# Mutating an antibody Fv against a DUF4160 protein

The target is a DUF4160 domain-containing protein from Sulfobacillus thermosulfidooxidans. Its binding site comprises a helical surface and the loops beside it.

Target sequence: MPKIAEWGRIRIYMYYPPKEHPPCHIHIKGIGCEVSVDFLGNILKGISICFSTSEWKNVMNWINNHQKELQENCTRAQNHRNLNSIPYP

Starting Fv: VH: EVKLVESGGGLVQPGGSLRLSCATSGFTSNLILLAWVRQPPGKALEWLAFIIASPNIATTDYSASVKGRFTISRDNSQSILYLQMNTLRAEDSATYYCARDSDETDAMAYWGQGTLVTVSA VL: QVLMTQTPLSLPVSLGDQASISCRSSQSLVLSGGVTYLEWYLQKPGQSPKLLIYKVSNRFSGVPDRFSGSGSGTDFTLKISRVEAEDLGVYYCFQTSTRPPTFGGGTKLEIK

Backbone model:
Amino acid sequence: MPKIAEWGRIRIYMYYPPKEHPPCHIHIKGIGCEVSVDFLGNILKGISICFSTSEWKNVMNWINNHQKELQENCTRAQNHRNLNSIPYP
Amino acid sequence: EVKLVESGGGLVQPGGSLRLSCATSGFTSNLILLAWVRQPPGKALEWLAFIIASPNIATTDYSASVKGRFTISRDNSQSILYLQMNTLRAEDSATYYCARDSDETDAMAYWGQGTLVTVSA
Amino acid sequence: QVLMTQTPLSLPVSLGDQASISCRSSQSLVLSGGVTYLEWYLQKPGQSPKLLIYKVSNRFSGVPDRFSGSGSGTDFTLKISRVEAEDLGVYYCFQTSTRPPTFGGGTKLEIK
């Protein structure tokens, strides 16, 4: 599963099909926790409580800032192409 | 200039409901973190909830003391955030503040003036 | 939840004194990246709280340099080098390193 971003203890991944089907989403990993969210920030699986308030806000801000890059990576994943790293913030 | 204004406080009976508003202006960021904090008369501040919001994002969290009874929502313009308070109890009597972070600090840099909620029989 | 304990509860001072306020957390606030989200707020009589210090030791814009924050792990201190009348009120520490965010119980700085 390719890592598409990281900062602090946060690591962000996107799966290739067929492991998961649409809608487009990402996996946010920290120490001892994992949460999947769509590009609107809705939690699809897991709970976010193990991330600090600022960590969680920073993830939401990153999603908000990189909507186009996230959508491009989702399209690339559907076509089995290498994913682009997305910068922080 | 950043400005937060709470409204909607008042007197309510136990078991009742009340909706507080936080009107926001002067913000330039697309994404905000807004917290609700309360203070019973003569007592300490208590964090209640936050919302992290932009046109595309809305995610919330609540303290155990209010989870299931209080709900944050927003209007379509995102200029007004609401705190719906249901099943009110005497211990919910407090001044309620909304507070907003700044990107520079990751801390509650901006506060409203507060609105008083009194829950009494 | 992380318990934040402030001491003293009340701190009577004369103007011009140094004041020192302690905040202790029930667990370490240091995240694995080294960041600590520990803040100090002042609530003057009849006013809303105002941010003084963020991330342990950084003064917010407009806060006089007589305020300084320090500490690590579980023990944090706010110092005021020369107390002025405008500094009177209740000081709160606040942490957001561990959810839910929690305030300390407050320390009232008042005239002797």
């Amino acid at each position: 599963m390719p890592k598409i971003a990281e900062w602090g203890r946060i690591r962000i991944y996107m799966y290739y099909p067929p492991k998961e089907h649409p809608p487009c989403h990402i996996h946010i990993k920290g120490i001892g926790c994992e949460v999947s969210v769509d590009f609107l920030g809705n939690i699809l699986k897991g709970i976010s409580i193990c991330f600090s308030t600022s960590e969680w806000k920073n993830v939401m801000n990153w999603i908000n800032n990189h909507q186009k890059e996230l959508q491009e990576n989702c399209t690339r994943a559907q076509n089995h192409r290498n994913l682009n790293s997305i910068p922080y913030p | 200039e950043v400005k937060l204004v709470e409204s909607g406080g008042g007197l309510v009976q136990p078991g009742g409901s009340l909706r507080l508003s936080c009107a926001t202006s002067g913000f330039t960021s697309n994404l905000i973190l807004l917290a609700w904090v309360r203070q019973p008369p003569g007592k300490a501040l208590e964090w209640l909830a936050f919302i992290i919001a932009s046109p595309n994002i809305a995610t919330t969290d609540y303290s155990a003391s209010v989870k299931g009874r209080f709900t944050i929502s927003r209007d379509n313009s995102q200029s007004i955030l609401y705190l719906q308070m249901n099943t009110l109890r005497a211990e919910d009597s407090a001044t309620y503040y909304c507070a907003r972070d700044s990107d520079e600090t990751d801390a509650m840099a901006y506060w409203g003036q507060g609105t008083l909620v009194t829950v009494s029989a | 939840q992380v318990l934040m304990t402030q001491t003293p509860l009340s701190l009577p001072v004369s103007l011009g004194d140094q004041a020192s306020i302690s905040c202790r957390s029930s667990q370490s606030l240091v995240l694995s990246g080294g960041v600590t989200y520990l803040e100090w707020y002042l609530q003057k009589p009849g006013q809303s709280p105002k941010l003084l210090i963020y991330k342990v030791s950084n003064r917010f814009s407009g806060v006089p340099d007589r305020f300084s924050g320090s500490g690590s792990g579980t023990d944090f201190t706010l110092k005021i080098s020369r107390v002025e009348a405008e500094d009177l009120g209740v000081y709160y520490c606040f942490q957001t390193s561990t959810r839910p965010p929690t305030f300390g119980g407050g320390t009232k700085l008042e005239i002797k």

Antibody residues carry H: or L: for the heavy or light chain, and unprefixed residues belong to the target. Numbering is sequential along each chain. Every structure and every effect on binding described here comes from computation rather than experiment.

## Step 1: H:I32->V

H:I32, in CDR-H1, makes no lasting contact with the target. With valine in its place, the target is predicted to be engaged better than by the starting design, and the variant becomes the current lead. H:V32 only grazes K57, and neighbouring H:L33 stops packing against that lysine, so the contacts do not explain the gain.

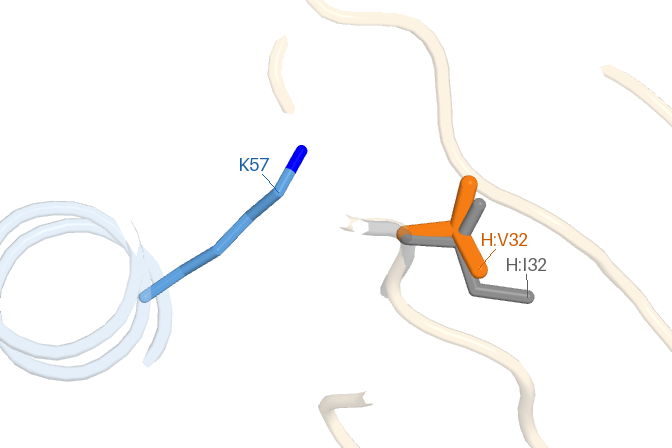
H:I32->V beside K57, with the old side chain gray, the new one orange and the target residue blue. Throughout, dashed lines are the polar contacts of just the one model drawn; the text counts only contacts that most of the models share.

## Step 2: H:I57->Y, H:D103->L and L:R99->K

H:I57 (CDR-H2) rests against L40, M60, I63 and N64, H:D103 (CDR-H3) forms a salt bridge with K57, and L:R99 (CDR-L3) hydrogen-bonds to S48. The model reports severely impaired binding, and the lead stands. No reliable pose emerges. Losing a charge partner for K57 may contribute, but the three effects cannot be separated.

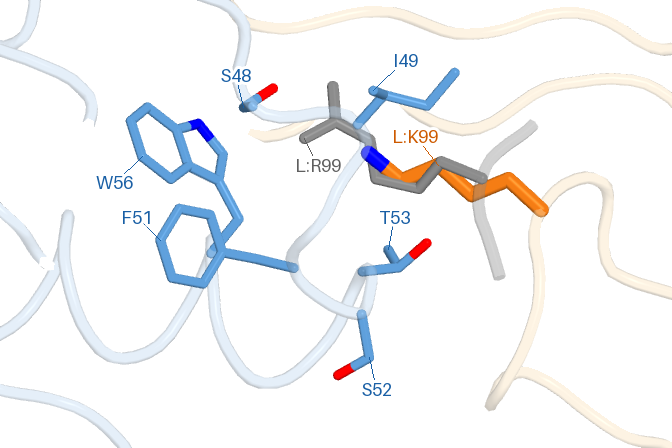
L:R99->K with S48, I49, F51 and S52.

## Step 3: H:I57->F and H:T59->S

In CDR-H2, H:I57 covers the patch around L40 and M60, and H:T59 also leans on M60. Computed binding shows a large loss relative to the current lead, which is kept. Phenylalanine reaches the same residues as isoleucine and serine hydrogen-bonds to W56, but L:Y37 loses its hydrogen bond to S54. The pair may shift how the antibody sits.

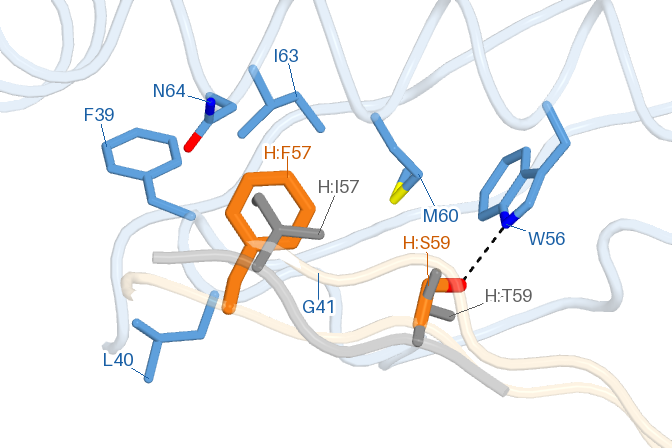
H:I57->F and H:T59->S with L40, W56, M60 and N64.

## Step 4: H:N56->R, L:T98->K and L:R99->L

H:N56 (CDR-H2) brushes F39, L40, N64 and Q67. In CDR-L3, L:T98 has no stable contact, while L:R99 bonds to S48 and lies against I49 and S52. The predicted bottom line is improved binding, and all three mutations enter the lead.

H:R56 and L:K98 touch the target only lightly. L:L99 packs against F51, T53 and W56 and forms a backbone hydrogen bond with F51. H:T59 gains a bond to the G41 backbone, although some heavy-chain packing is lost. A nonpolar side chain plausibly suits the two aromatic residues, but its contribution is not isolated.

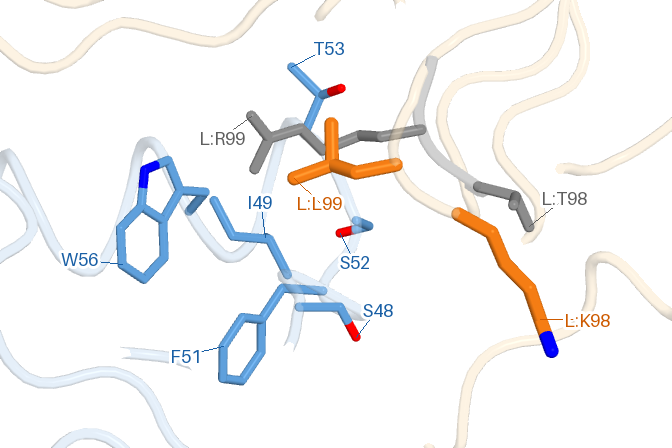
L:R99->L and L:T98->K with S48, F51, T53 and W56.

## Step 5: H:L33->Q and H:A58->F

H:L33 (CDR-H1) skims T53 and K57, and H:A58 (CDR-H2) pairs its backbone with that of L40. With both mutations in place, predicted engagement is far worse than for the current lead, so they are dropped. The pose is uncertain. A bulky ring might disturb the backbone pairing, or glutamine might unsettle CDR-H1.

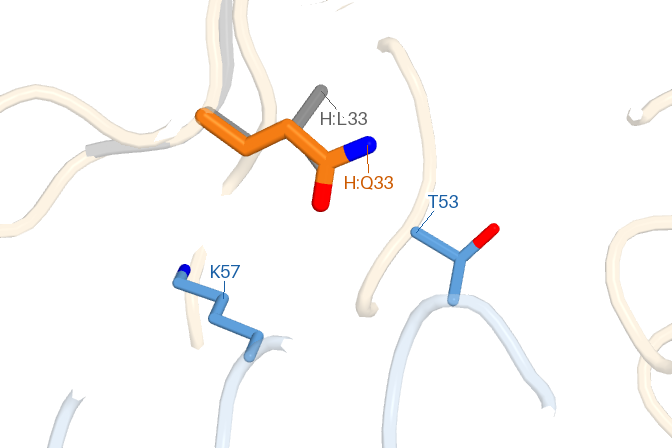
H:L33->Q laid onto the lead's pose, near T53 and K57.

## Step 6: L:V35->T

L:V35, in CDR-L1, has no persistent target contact. The model returns essentially unaltered binding, and the lead retains valine. Threonine is similar in size and likewise makes no lasting contact, which probably explains the indifference.

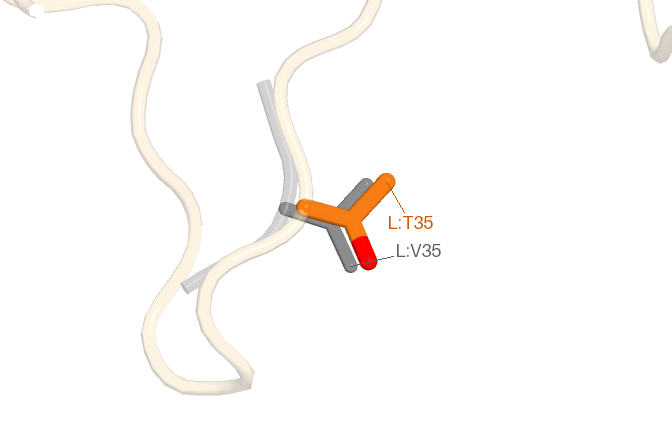
L:V35->T, with no target residue near enough to draw.

## Step 7: H:R56->F and L:S97->M

H:R56 lightly touches L40, N64 and Q67, and L:S97 (CDR-L3) grazes F51 and S52. The computed result is a large loss relative to the current lead, and neither mutation is kept. Both new residues retain those light contacts and H:I57 regains packing with I63, but L:L99 loses its backbone bond to F51. A displaced CDR-L3 is one possible cause.

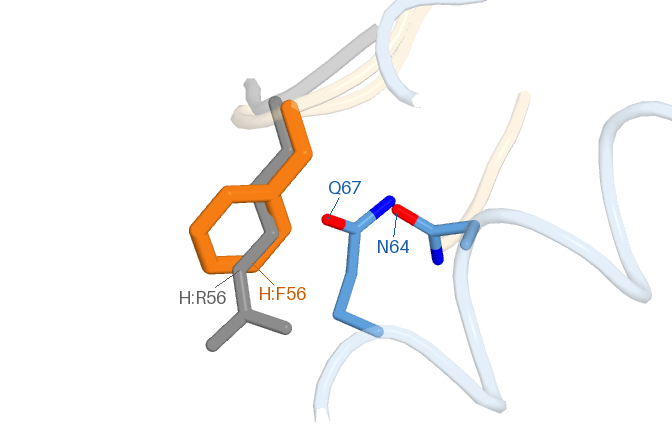
H:R56->F with N64 and Q67.

## Step 8: L:S32->F

L:S32, in CDR-L1, just reaches R9. The prediction comes down to much poorer binding, so serine stays. Phenylalanine packs against G8, suggesting that a large ring is poorly accommodated at this edge of the site, even though it makes a new contact.

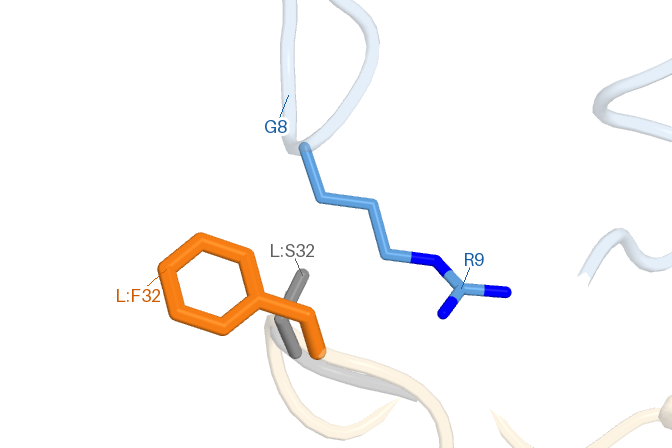
L:S32->F with G8 and R9.

## Step 9: H:L31->R

H:L31, in CDR-H1, lies against K57, M60 and N61. With arginine in place, the target is expected to be engaged far worse than by the current lead, which stands. No dependable pose is found. Arginine probably spoils nonpolar packing while bringing positive charge close to K57.

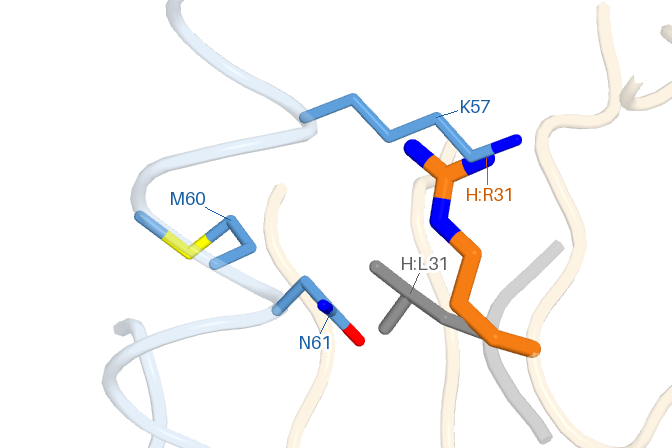
H:L31->R laid onto the lead's pose, near K57, M60 and N61.

## Step 10: H:D101->N and H:D103->G

Both CDR-H3 aspartates form salt bridges with K57. The model reports greatly impaired binding, and the aspartates are retained. The variant cannot be placed with confidence. Removing both negative charges likely leaves K57 uncompensated, and glycine may also loosen the loop.

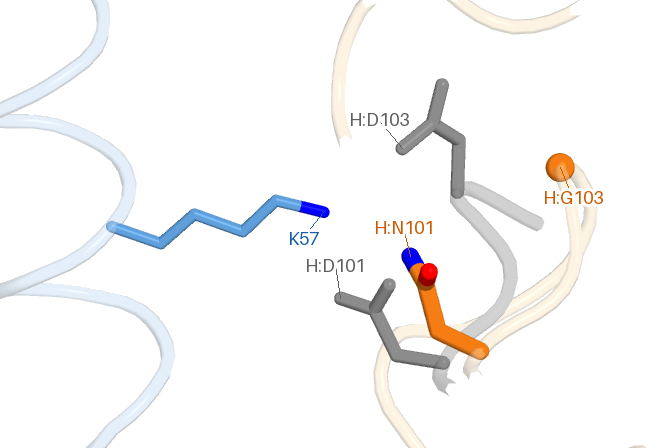
H:D101->N and H:D103->G laid onto the lead's pose, near K57.

## Step 11: H:L31->T and H:I57->W

H:L31 contacts K57, M60 and N61, while H:I57 contacts L40, M60 and N64. Computed binding falls far below that of the current lead, and the pair is discarded. With no trustworthy pose, the reason is conjectural: threonine may cover too little of the surface around M60, and tryptophan may crowd it.

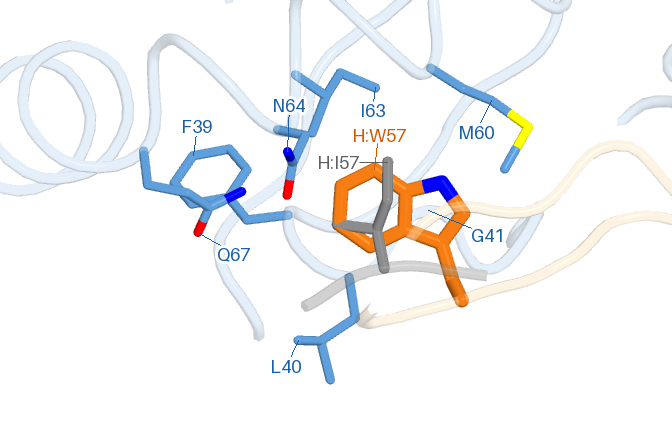
H:I57->W with L40, M60, I63 and N64.

## Step 12: H:L33->N, H:R56->K and H:I57->L

H:L33 and H:R56 make only glancing contacts, whereas H:I57 sits against L40, M60 and N64. The upshot is much poorer predicted binding, leaving the lead unchanged. The pose is again unresolved. Isoleucine's particular branching may matter, but so may the polar substitution at H:L33, which echoes step 5.

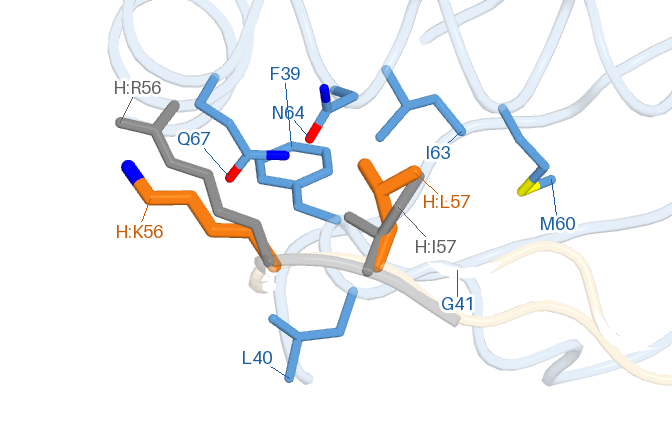
H:I57->L and H:R56->K laid onto the lead's pose, near L40, M60, N64 and Q67.

## Step 13: H:E104->D and L:L99->I

H:E104 (CDR-H3) has no steady partner on the target, while L:L99 meets F51, T53 and W56. With these mutations in place, modelled engagement is better than for the current lead, and both are carried forward.

H:D104 also lacks a steady contact. L:I99 keeps leucine's interactions and adds S48 and S52. H:F50 and L:T96 gain packing against T53, and L:S97 gains a backbone bond with S52. This suggests a better-seated CDR-L3, though an indirect effect of H:D104 cannot be excluded.

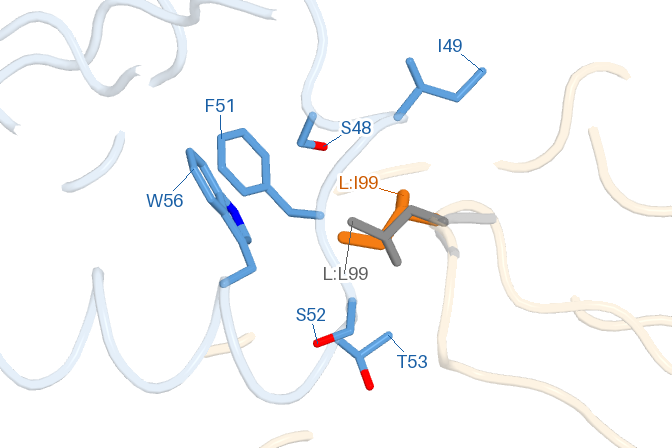
L:L99->I with S48, F51, S52, T53 and W56.

## Step 14: H:I52->L and H:T59->V

H:I52 (CDR-H2) packs against W56, K57 and M60, while H:T59 touches M60 and bonds to the G41 backbone. The model gives strongly impaired binding, so the lead stands. Both replacements keep their packing partners, but valine has no hydroxyl to offer G41. The H:A58 bond to L40 and the H:F50 contact with T53 also vanish, suggesting that CDR-H2 loses its alignment.

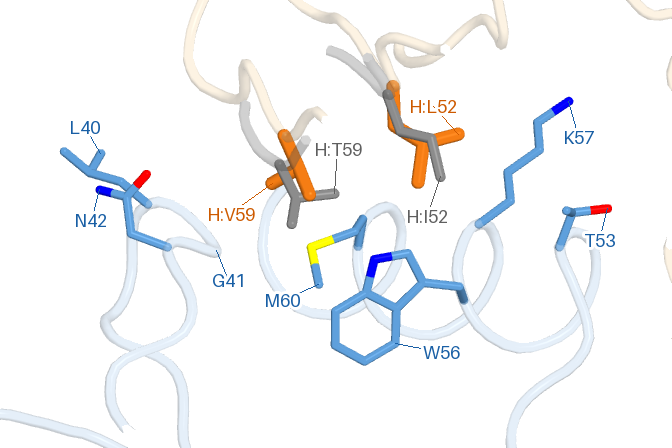
H:I52->L and H:T59->V with L40, G41, W56, K57 and M60.

## Step 15: H:R56->Y and H:T59->S

In the current lead, H:R56 bonds to the N64 backbone and rests on Q67, and H:T59 bonds to G41. Computed binding shows a loss, and neither mutation is adopted. Tyrosine merely brushes L40 and N64, serine bonds to W56 instead of G41, and the contacts gained by H:F50, L:T96 and L:S97 in step 13 disappear. The missing bonds to the target's backbone may account for the decline.

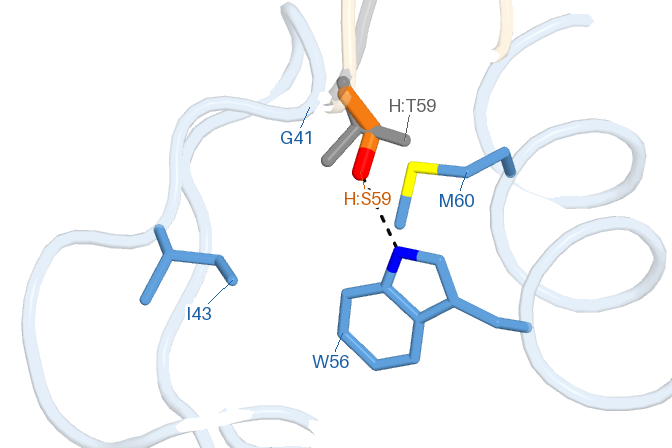
H:T59->S with G41, I43, W56 and M60.

## The resulting design

The step 13 lead is the best overall, with far better predicted binding than the start and a confidently modelled interface. It carries H:I32->V, H:N56->R, H:E104->D, L:T98->K and L:R99->I.

Final Fv: VH: EVKLVESGGGLVQPGGSLRLSCATSGFTSNLVLLAWVRQPPGKALEWLAFIIASPRIATTDYSASVKGRFTISRDNSQSILYLQMNTLRAEDSATYYCARDSDDTDAMAYWGQGTLVTVSA VL: QVLMTQTPLSLPVSLGDQASISCRSSQSLVLSGGVTYLEWYLQKPGQSPKLLIYKVSNRFSGVPDRFSGSGSGTDFTLKISRVEAEDLGVYYCFQTSKIPPTFGGGTKLEIK

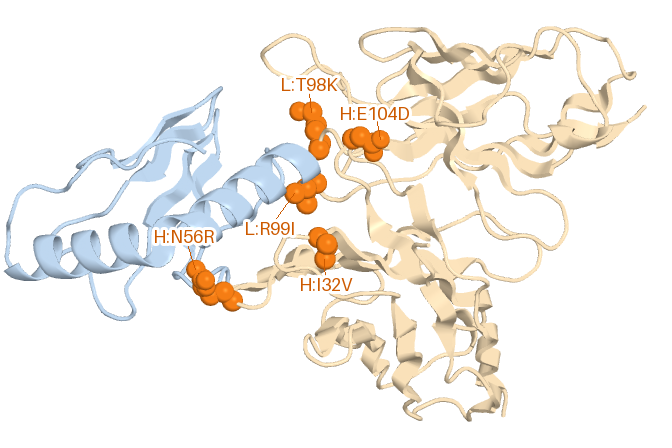
The final complex, with the target pale blue, the antibody pale orange and side chains that differ from the start as orange spheres.

## What this target wants

The predictions favor aliphatic side chains around M60, supplied by H:L31, H:I52 and H:I57, and negative charge beside K57, supplied by H:D101 and H:D103. Against F51 and W56, they favor a branched nonpolar residue such as L:I99. They also favor hydrogen bonds to the target's backbone: H:A58 and H:T59 hold L40 and G41, H:R56 reaches N64, and CDR-L3 pairs with F51 through T53.

The predictions argue against arginine at H:L31 and phenylalanine at L:S32, each tested alone. Evidence from combined mutations also discourages neutralizing the aspartates beside K57, placing aromatic rings at H:R56 through H:A58, making H:L33 polar, or replacing H:T59. In CDR-H2, even conservative changes call for caution.